A tryptophan on a short stretch of helix is the most distinctive residue of this site on a bacterial 7,8-dihydroneopterin aldolase, an enzyme of folate biosynthesis. The binder was a helical minibinder of 65 residues. All structures and binding changes described here were predicted by a computational model, and none was observed experimentally.

Target sequence: MDKVFIRGLEVLTTIGVYEWEKGIRQKLCFDLEMGFDNRPAAATDDINLALDYATLSRKICDHASSKVVELVETMAEQVAMLILADERVQWVKVTLTKPGAVPNAAGVGVEILRHRTPAASAC

Starting binder: GISIEEVEQLVREVLREFGIENPEDEVAKIVYFFARNIAENLEIEGFSKEDMKKVFRKMVREILQ

In silico complex, binder last:
Amino acid sequence: MDKVFIRGLEVLTTIGVYEWEKGIRQKLCFDLEMGFDNRPAAATDDINLALDYATLSRKICDHASSKVVELVETMAEQVAMLILADERVQWVKVTLTKPGAVPNAAGVGVEILRHRTPAASAC
Amino acid sequence: GISIEEVEQLVREVLREFGIENPEDEVAKIVYFFARNIAENLEIEGFSKEDMKKVFRKMVREILQ
């Protein structure tokens, strides 16, 4: 399956477990890959058939900047679920990096992979 | 924007308030690291140098507890 990607999406948000972190905003970096069939858009040169990464980027930044969570794991899960709300996205890989969170490391973070949950799984 | 030298001066002033003057002190190294990482973003969001020092004081207090 083809994918659409967004790399280096930066957002300022309140995150972390330390009390000094709760009164400030820190930069987070998202790298995103989304399973999406690009062939319909390519066949017609029709922007309406493409994944709207500009709108999606804005939604992710709005979400991340409006939430206060302690863990990067929590933020990454929330962004993955936001992306999978578009039924055309079959899977998402979210890599979330918190730069400068650990001395001597350029960044620490998580990388998660989530697939669309089949509607019949509960039966 | 705020230079690395200016950030380090602010941190040095804060550390001095806690009696920490040796830059090789373990608390000092940690506070310098975090301060260098966040200071540009604090300035972009309108923090004054005194506001930044308030954040750095919280860092020192939290590390020392």

The tryptophan is target W20. In the starting model, the binder's second and third helices met it and nearby target I24, while the second helix also reached the target's L12, R25 and P99–P103 segment. Each step applied several binder mutations to the best design so far and was compared with that design.

## Step 1: positions 45 and 62

E45→D/E62→P greatly reduced predicted binding, and the starting design was kept. Binder E45 had rested against target L12 and R25, while E62 had hydrogen-bonded to the backbone of target E19 and W20. The variant could not be placed reliably on the target. Proline cannot make those side-chain bonds and may have distorted the third helix, though the shortening at 45 could also have contributed.

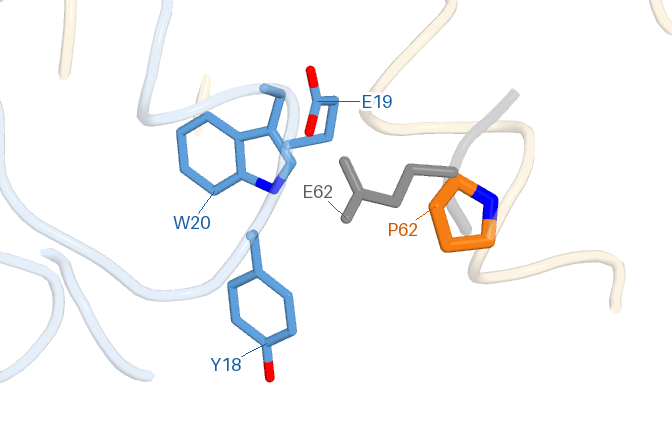
E62→P is shown beside target Y18, E19 and W20, with the old side chain gray, the new one orange and target residues blue. Throughout, dashed lines are the polar contacts of just the one model drawn; some don't hold up in repeat predictions, and the text doesn't count them.

## Step 2: positions 38 and 62

I38→Q/E62→D came out ahead in the prediction, and both mutations were carried forward. Q38 kept the isoleucine's contacts with target W20 and I24 and added a hydrogen bond to target Q26. D62, although shorter than glutamate, still bonded to the backbone of E19 and W20. Binder I30 also came into contact with target P103. The added bond is a plausible source of the gain, but neither mutation was tested alone.

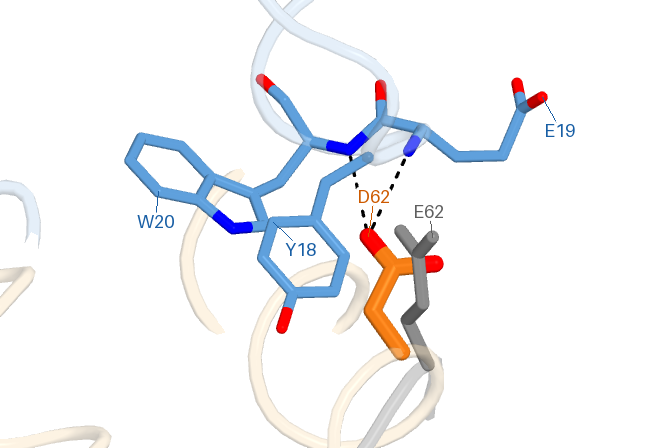
E62→D is shown with target Y18, E19 and W20.

## Step 3: positions 33, 34 and 45

With F33→Y/F34→H/E45→Q, predicted affinity increased, making this the best design so far. Y33 retained the ring's packing against target G100, V102 and P103 and added hydrogen bonds to the backbone of G100 and V102. H34 stayed against target W20, and Q45 gained a bond to the backbone of target R25. Binder N37 also bonded to the G100 backbone, while I30 left P103. Together the mutations seem to have supplied partners for exposed backbone groups while preserving most of the packing.

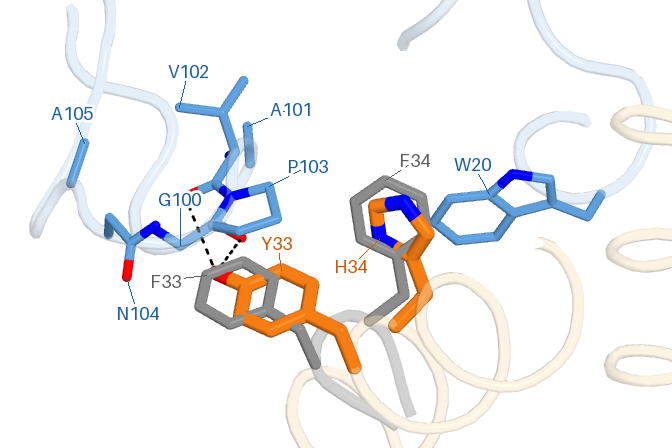
F33→Y/F34→H is shown with target W20 and the G100–A105 segment.

## Step 4: positions 34, 45 and 55

The predicted effect of H34→V/Q45→D/V55→F was strongly negative, and the variant was dropped. H34 and V55 had both touched target W20, and Q45 had bonded to the R25 backbone. No dependable arrangement of the complex emerged. Losing the ring at 34, shortening 45 or crowding target W20 and I24 with phenylalanine could each have been responsible.

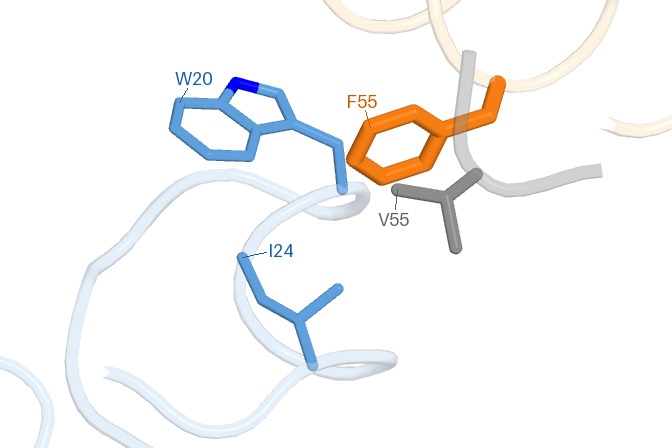
V55→F is shown with target W20 and I24.

## Step 5: positions 38, 42 and 58

Q38→V/L42→W/K58→R came out far behind in the prediction and was set aside. V38 had no steady contact with the target, so the bond to Q26 was gone. W42 touched target W20 as well as I24, and R58 remained on W20. Binder E40 and N41 formed new bonds to target K27, but Q45 lost target R25 and F47 lost I24. This suggests that the binder shifted, perhaps to accommodate the large indole, and that the new contacts did not compensate.

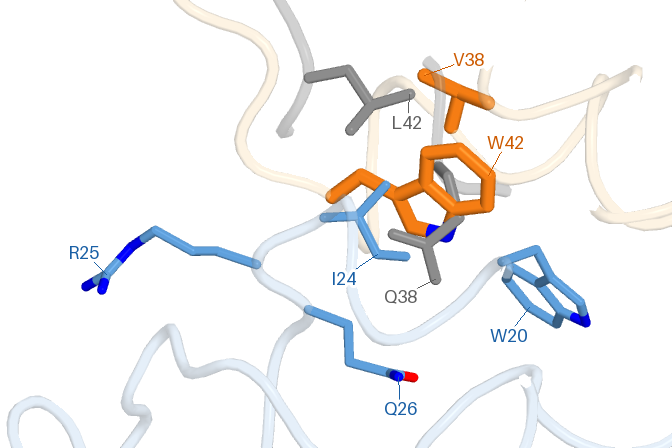
L42→W/Q38→V is shown with target W20, I24, R25 and Q26, with the old binder laid onto the new pose.

## Step 6: positions 33, 34 and 58

Predicted binding fell sharply with Y33→E/H34→M/K58→N, so none of these mutations was retained. E33 touched only target P103, giving up the tyrosine's packing and backbone bonds at G100 and V102. M34 and N58 still reached target W20, and M34 also met P103. Elsewhere, binder Q38 lost its bond to Q26 and V55 left W20. Removal of the tyrosine is the most visible explanation, although it was not isolated.

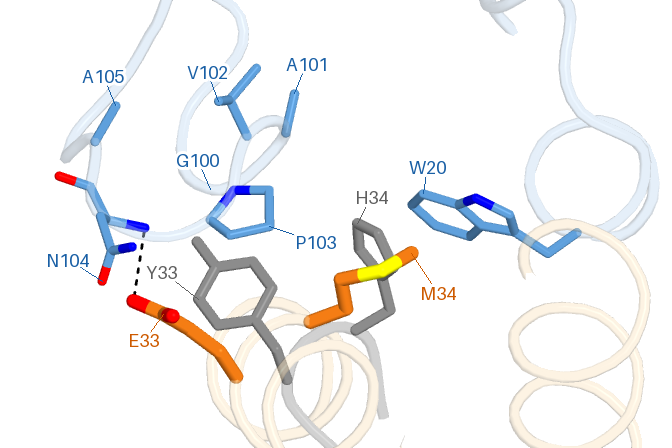
Y33→E/H34→M is shown with target W20 and residues G100 to A105.

## Step 7: positions 41, 45 and 62

N41→T/Q45→L/D62→E caused a large decrease in predicted affinity and was discarded. T41 settled against target L12, which the asparagine had only grazed. L45 touched target L12 and R25 but could not hydrogen-bond to the R25 backbone. E62 kept its backbone bonds, yet neither it nor V55 packed against target W20 any longer. The extra contact at L12 apparently did not offset these losses.

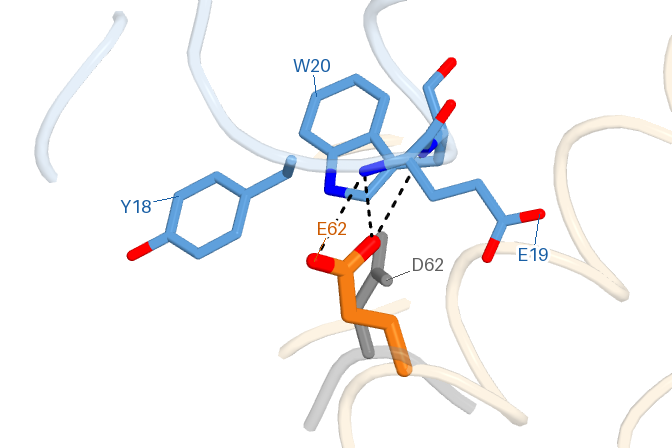
D62→E is shown beside target Y18, E19 and W20.

## Step 8: positions 47, 59 and 62

For F47→A/M59→I/D62→Y, predicted binding was much reduced, and the best design so far stood. F47, in a binder loop, had covered target I24, while M59 and D62 had met target W20. The model gave no trustworthy placement for the variant. Removing a ring, introducing a branched side chain and losing the carboxylate may all have disturbed this part of the interface.

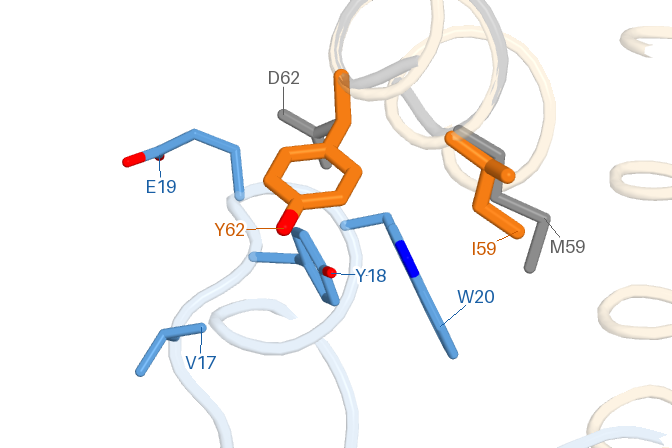
D62→Y/M59→I is shown with target V17, Y18, E19 and W20, with the variant laid onto the earlier design's pose.

## Step 9: positions 38, 42 and 45

Q38→A/L42→I/Q45→T had a strongly negative predicted effect and was not kept. The glutamines had bonded to target Q26 and the R25 backbone, and L42 had lain against target I24. The variant's position was too uncertain to assign new contacts. Alanine has no side-chain group for hydrogen bonding and threonine may be too short, so both polar links were probably compromised.

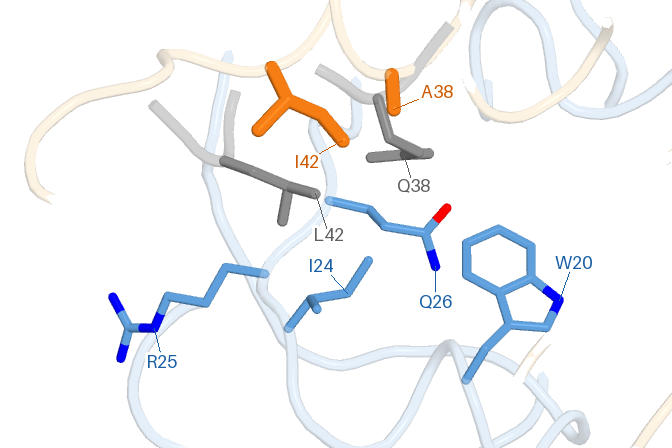
L42→I/Q38→A is shown with target W20, I24, R25 and Q26, with the variant overlaid on the earlier design's pose.

## Step 10: positions 55 and 58

V55→P/K58→H came out behind in the prediction and was dropped. P55 kept the valine's contact with target I24 but not with W20, whereas H58 touched both E19 and W20. Binder N41 gained contact with target L12, and F47 lost I24. Proline lacks the backbone NH that a helix needs, so it may have altered the third helix and the loop before it.

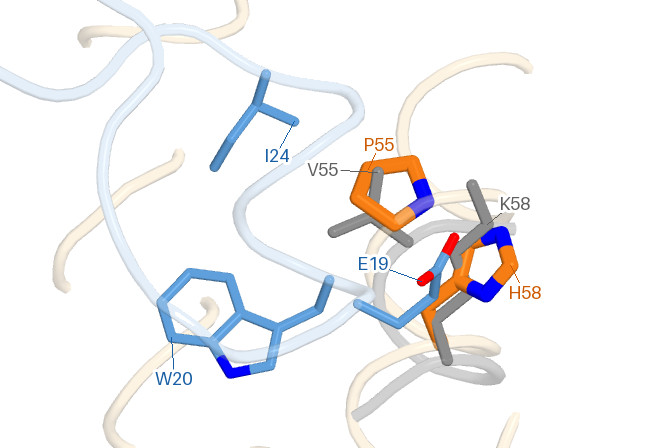
V55→P/K58→H is shown with target E19, W20 and I24.

## Step 11: positions 41, 54 and 63

Predicted binding was improved by N41→L/K54→E/I63→A, and this variant became the best design so far. Where N41 had only brushed target L12, R25 and K27, L41 packed against L12 and Q26. Binder I30 regained target P103, while V55 lost W20. Leucine's fit against the nonpolar L12 is the likeliest explanation. Positions 54 and 63 had no steady target contact before or after, though indirect effects remain possible.

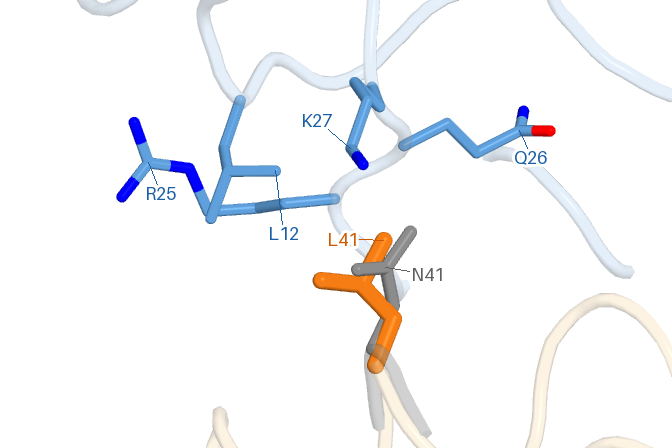
N41→L is shown with target L12, R25, Q26 and K27.

## Step 12: positions 6, 22 and 30

E6→D/N22→D/I30→L left predicted binding essentially unchanged and was not adopted. Binder positions 6 and 22 stayed out of steady contact with the target. L30 touched target P103 as isoleucine had, consistent with either aliphatic side chain serving at this edge.

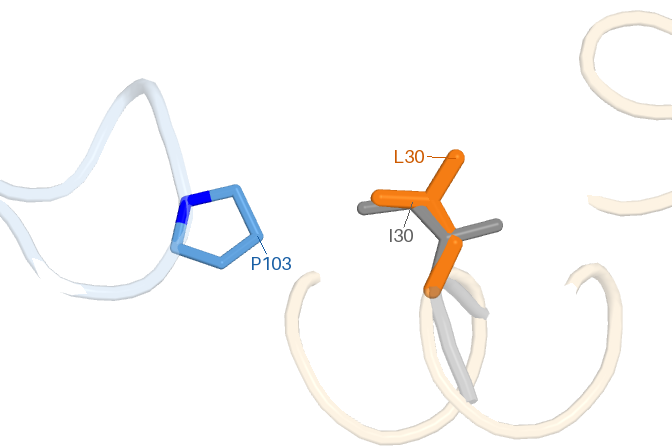
I30→L is shown beside target P103.

## Step 13: positions 33, 42 and 58

With Y33→V/L42→H/K58→Q, predicted affinity decreased steeply, and the mutations were discarded. Y33 had bonded to the target's G100–P103 loop, L42 had touched target I24, and K58 had rested on E19 and W20. No reliable complex was predicted. Valine lacks both the tyrosine's ring and its hydroxyl, and histidine is a more polar neighbor for I24, so there were several possible causes.

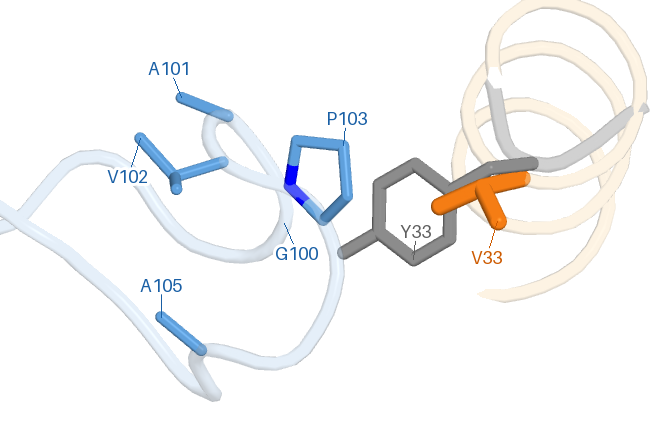
Y33→V is shown with target G100, A101, V102, P103 and A105.

## Step 14: positions 33 and 59

Y33→F/M59→E fell far behind in the prediction and was not carried forward. It removed the hydroxyl facing the target's G100–P103 loop and replaced the methionine against target W20 with a charged residue. The resulting placement was uncertain. Because the starting design had formed an interface with F33, the carboxylate beside the indole is the stronger suspect, although losing the hydroxyl may have added to the cost.

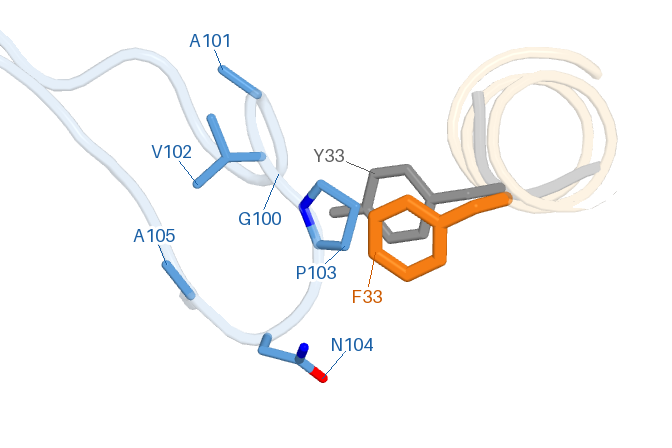
Y33→F is shown with target G100 to A105, with the variant laid onto the earlier design's pose.

## Step 15: positions 4, 21 and 30

The predicted effect of I4→L/E21→Y/I30→L was about neutral, so the best design so far remained in place. Binder positions 4 and 21 made no steady target contact in either form. As in step 12, L30 simply took over the contact with target P103.

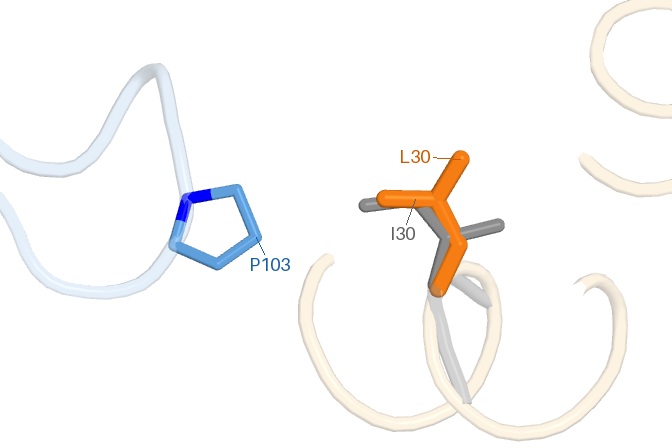
I30→L is shown with target P103.

## Step 16: positions 58 and 62

K58→R/D62→Y greatly reduced predicted binding and was set aside. R58 kept target W20 but lost E19. Y62 packed against target Y18 and W20 without the aspartate's backbone hydrogen bonds, and binder Q38 gained contact with I24. Backbone NH groups at the start of a helix are natural partners for a carboxylate, and aromatic packing was apparently a poor substitute here.

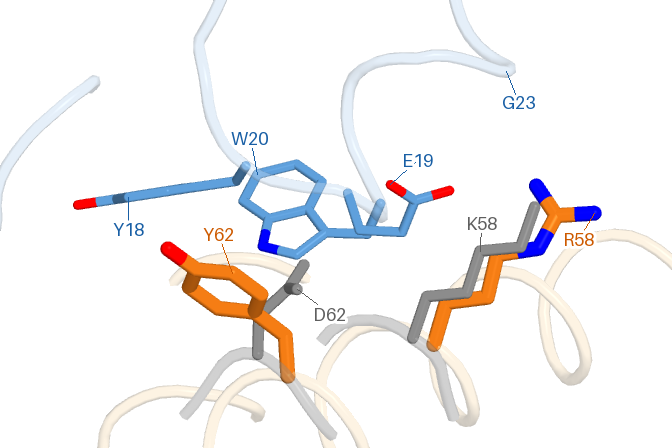
D62→Y/K58→R is shown with target Y18, E19, W20 and G23.

## Step 17: positions 34, 37 and 41

The prediction put H34→L/N37→H/L41→W far behind, and the variant was dropped. L34 still touched target W20. H37 bonded to the backbone of target P99 instead of G100, and W41 kept target L12 but exchanged Q26 for K27. Binder Y33 lost its bond to G100 and gained one to the backbone of target A105. The larger side chains may have displaced the second helix, but these exchanges do not clearly explain so large a drop.

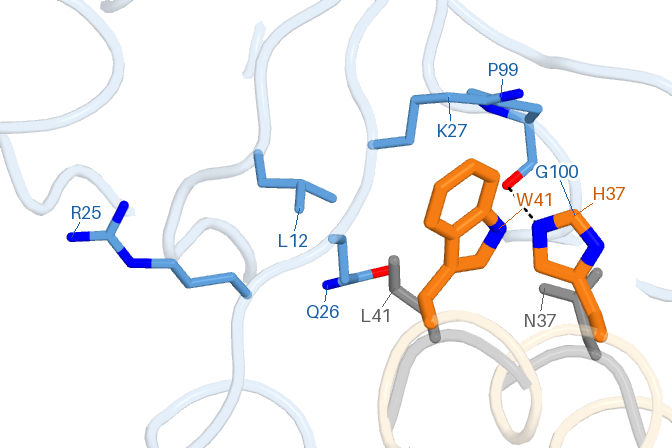
L41→W/N37→H is shown with target L12, R25, Q26, K27, P99 and G100.

## The final design

The best design overall came from step 11 and carried F33→Y/F34→H/I38→Q/N41→L/E45→Q/K54→E/E62→D/I63→A. Its predicted binding was much improved over the start, and its interface was modelled with confidence.

Final binder: GISIEEVEQLVREVLREFGIENPEDEVAKIVYYHARNQAELLEIQGFSKEDMKEVFRKMVRDALQ

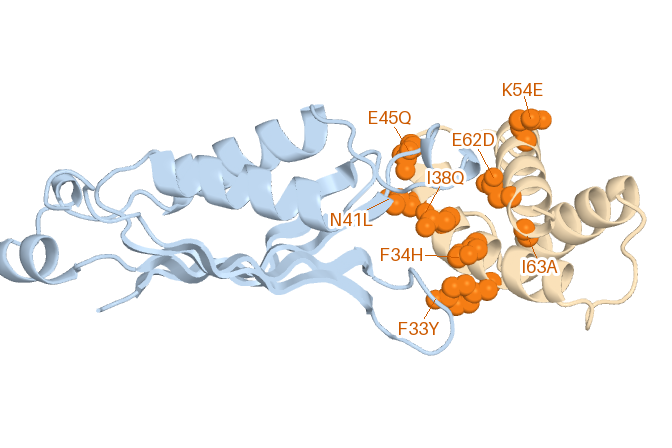
The final complex is shown with the target pale blue, the binder pale orange and the side chains that differ from the start as orange spheres.

## What this target wants

The predictions favor close packing around target W20 and I24, flanked by hydrogen bonds made mostly to the target's backbone. Binder H34, Q38, K58 and M59 surrounded W20, while nonpolar L42, F47 and V55 covered I24. Leucine at 41 suited target L12, and either isoleucine or leucine at 30 suited P103.

The favored polar groups were a carboxylate at 62 for the backbone of target E19 and W20, tyrosine at 33 and asparagine at 37 for the loop beginning at G100, and glutamines at 38 and 45 for Q26 and the R25 backbone.

Because mutations came in groups, the preferences at single positions are inferences. With that limit, the predictions argue against removing these hydrogen-bonding groups, putting proline in the third helix or a charge at 59, and placing bulky aromatics at 41, 42, 55 or 62.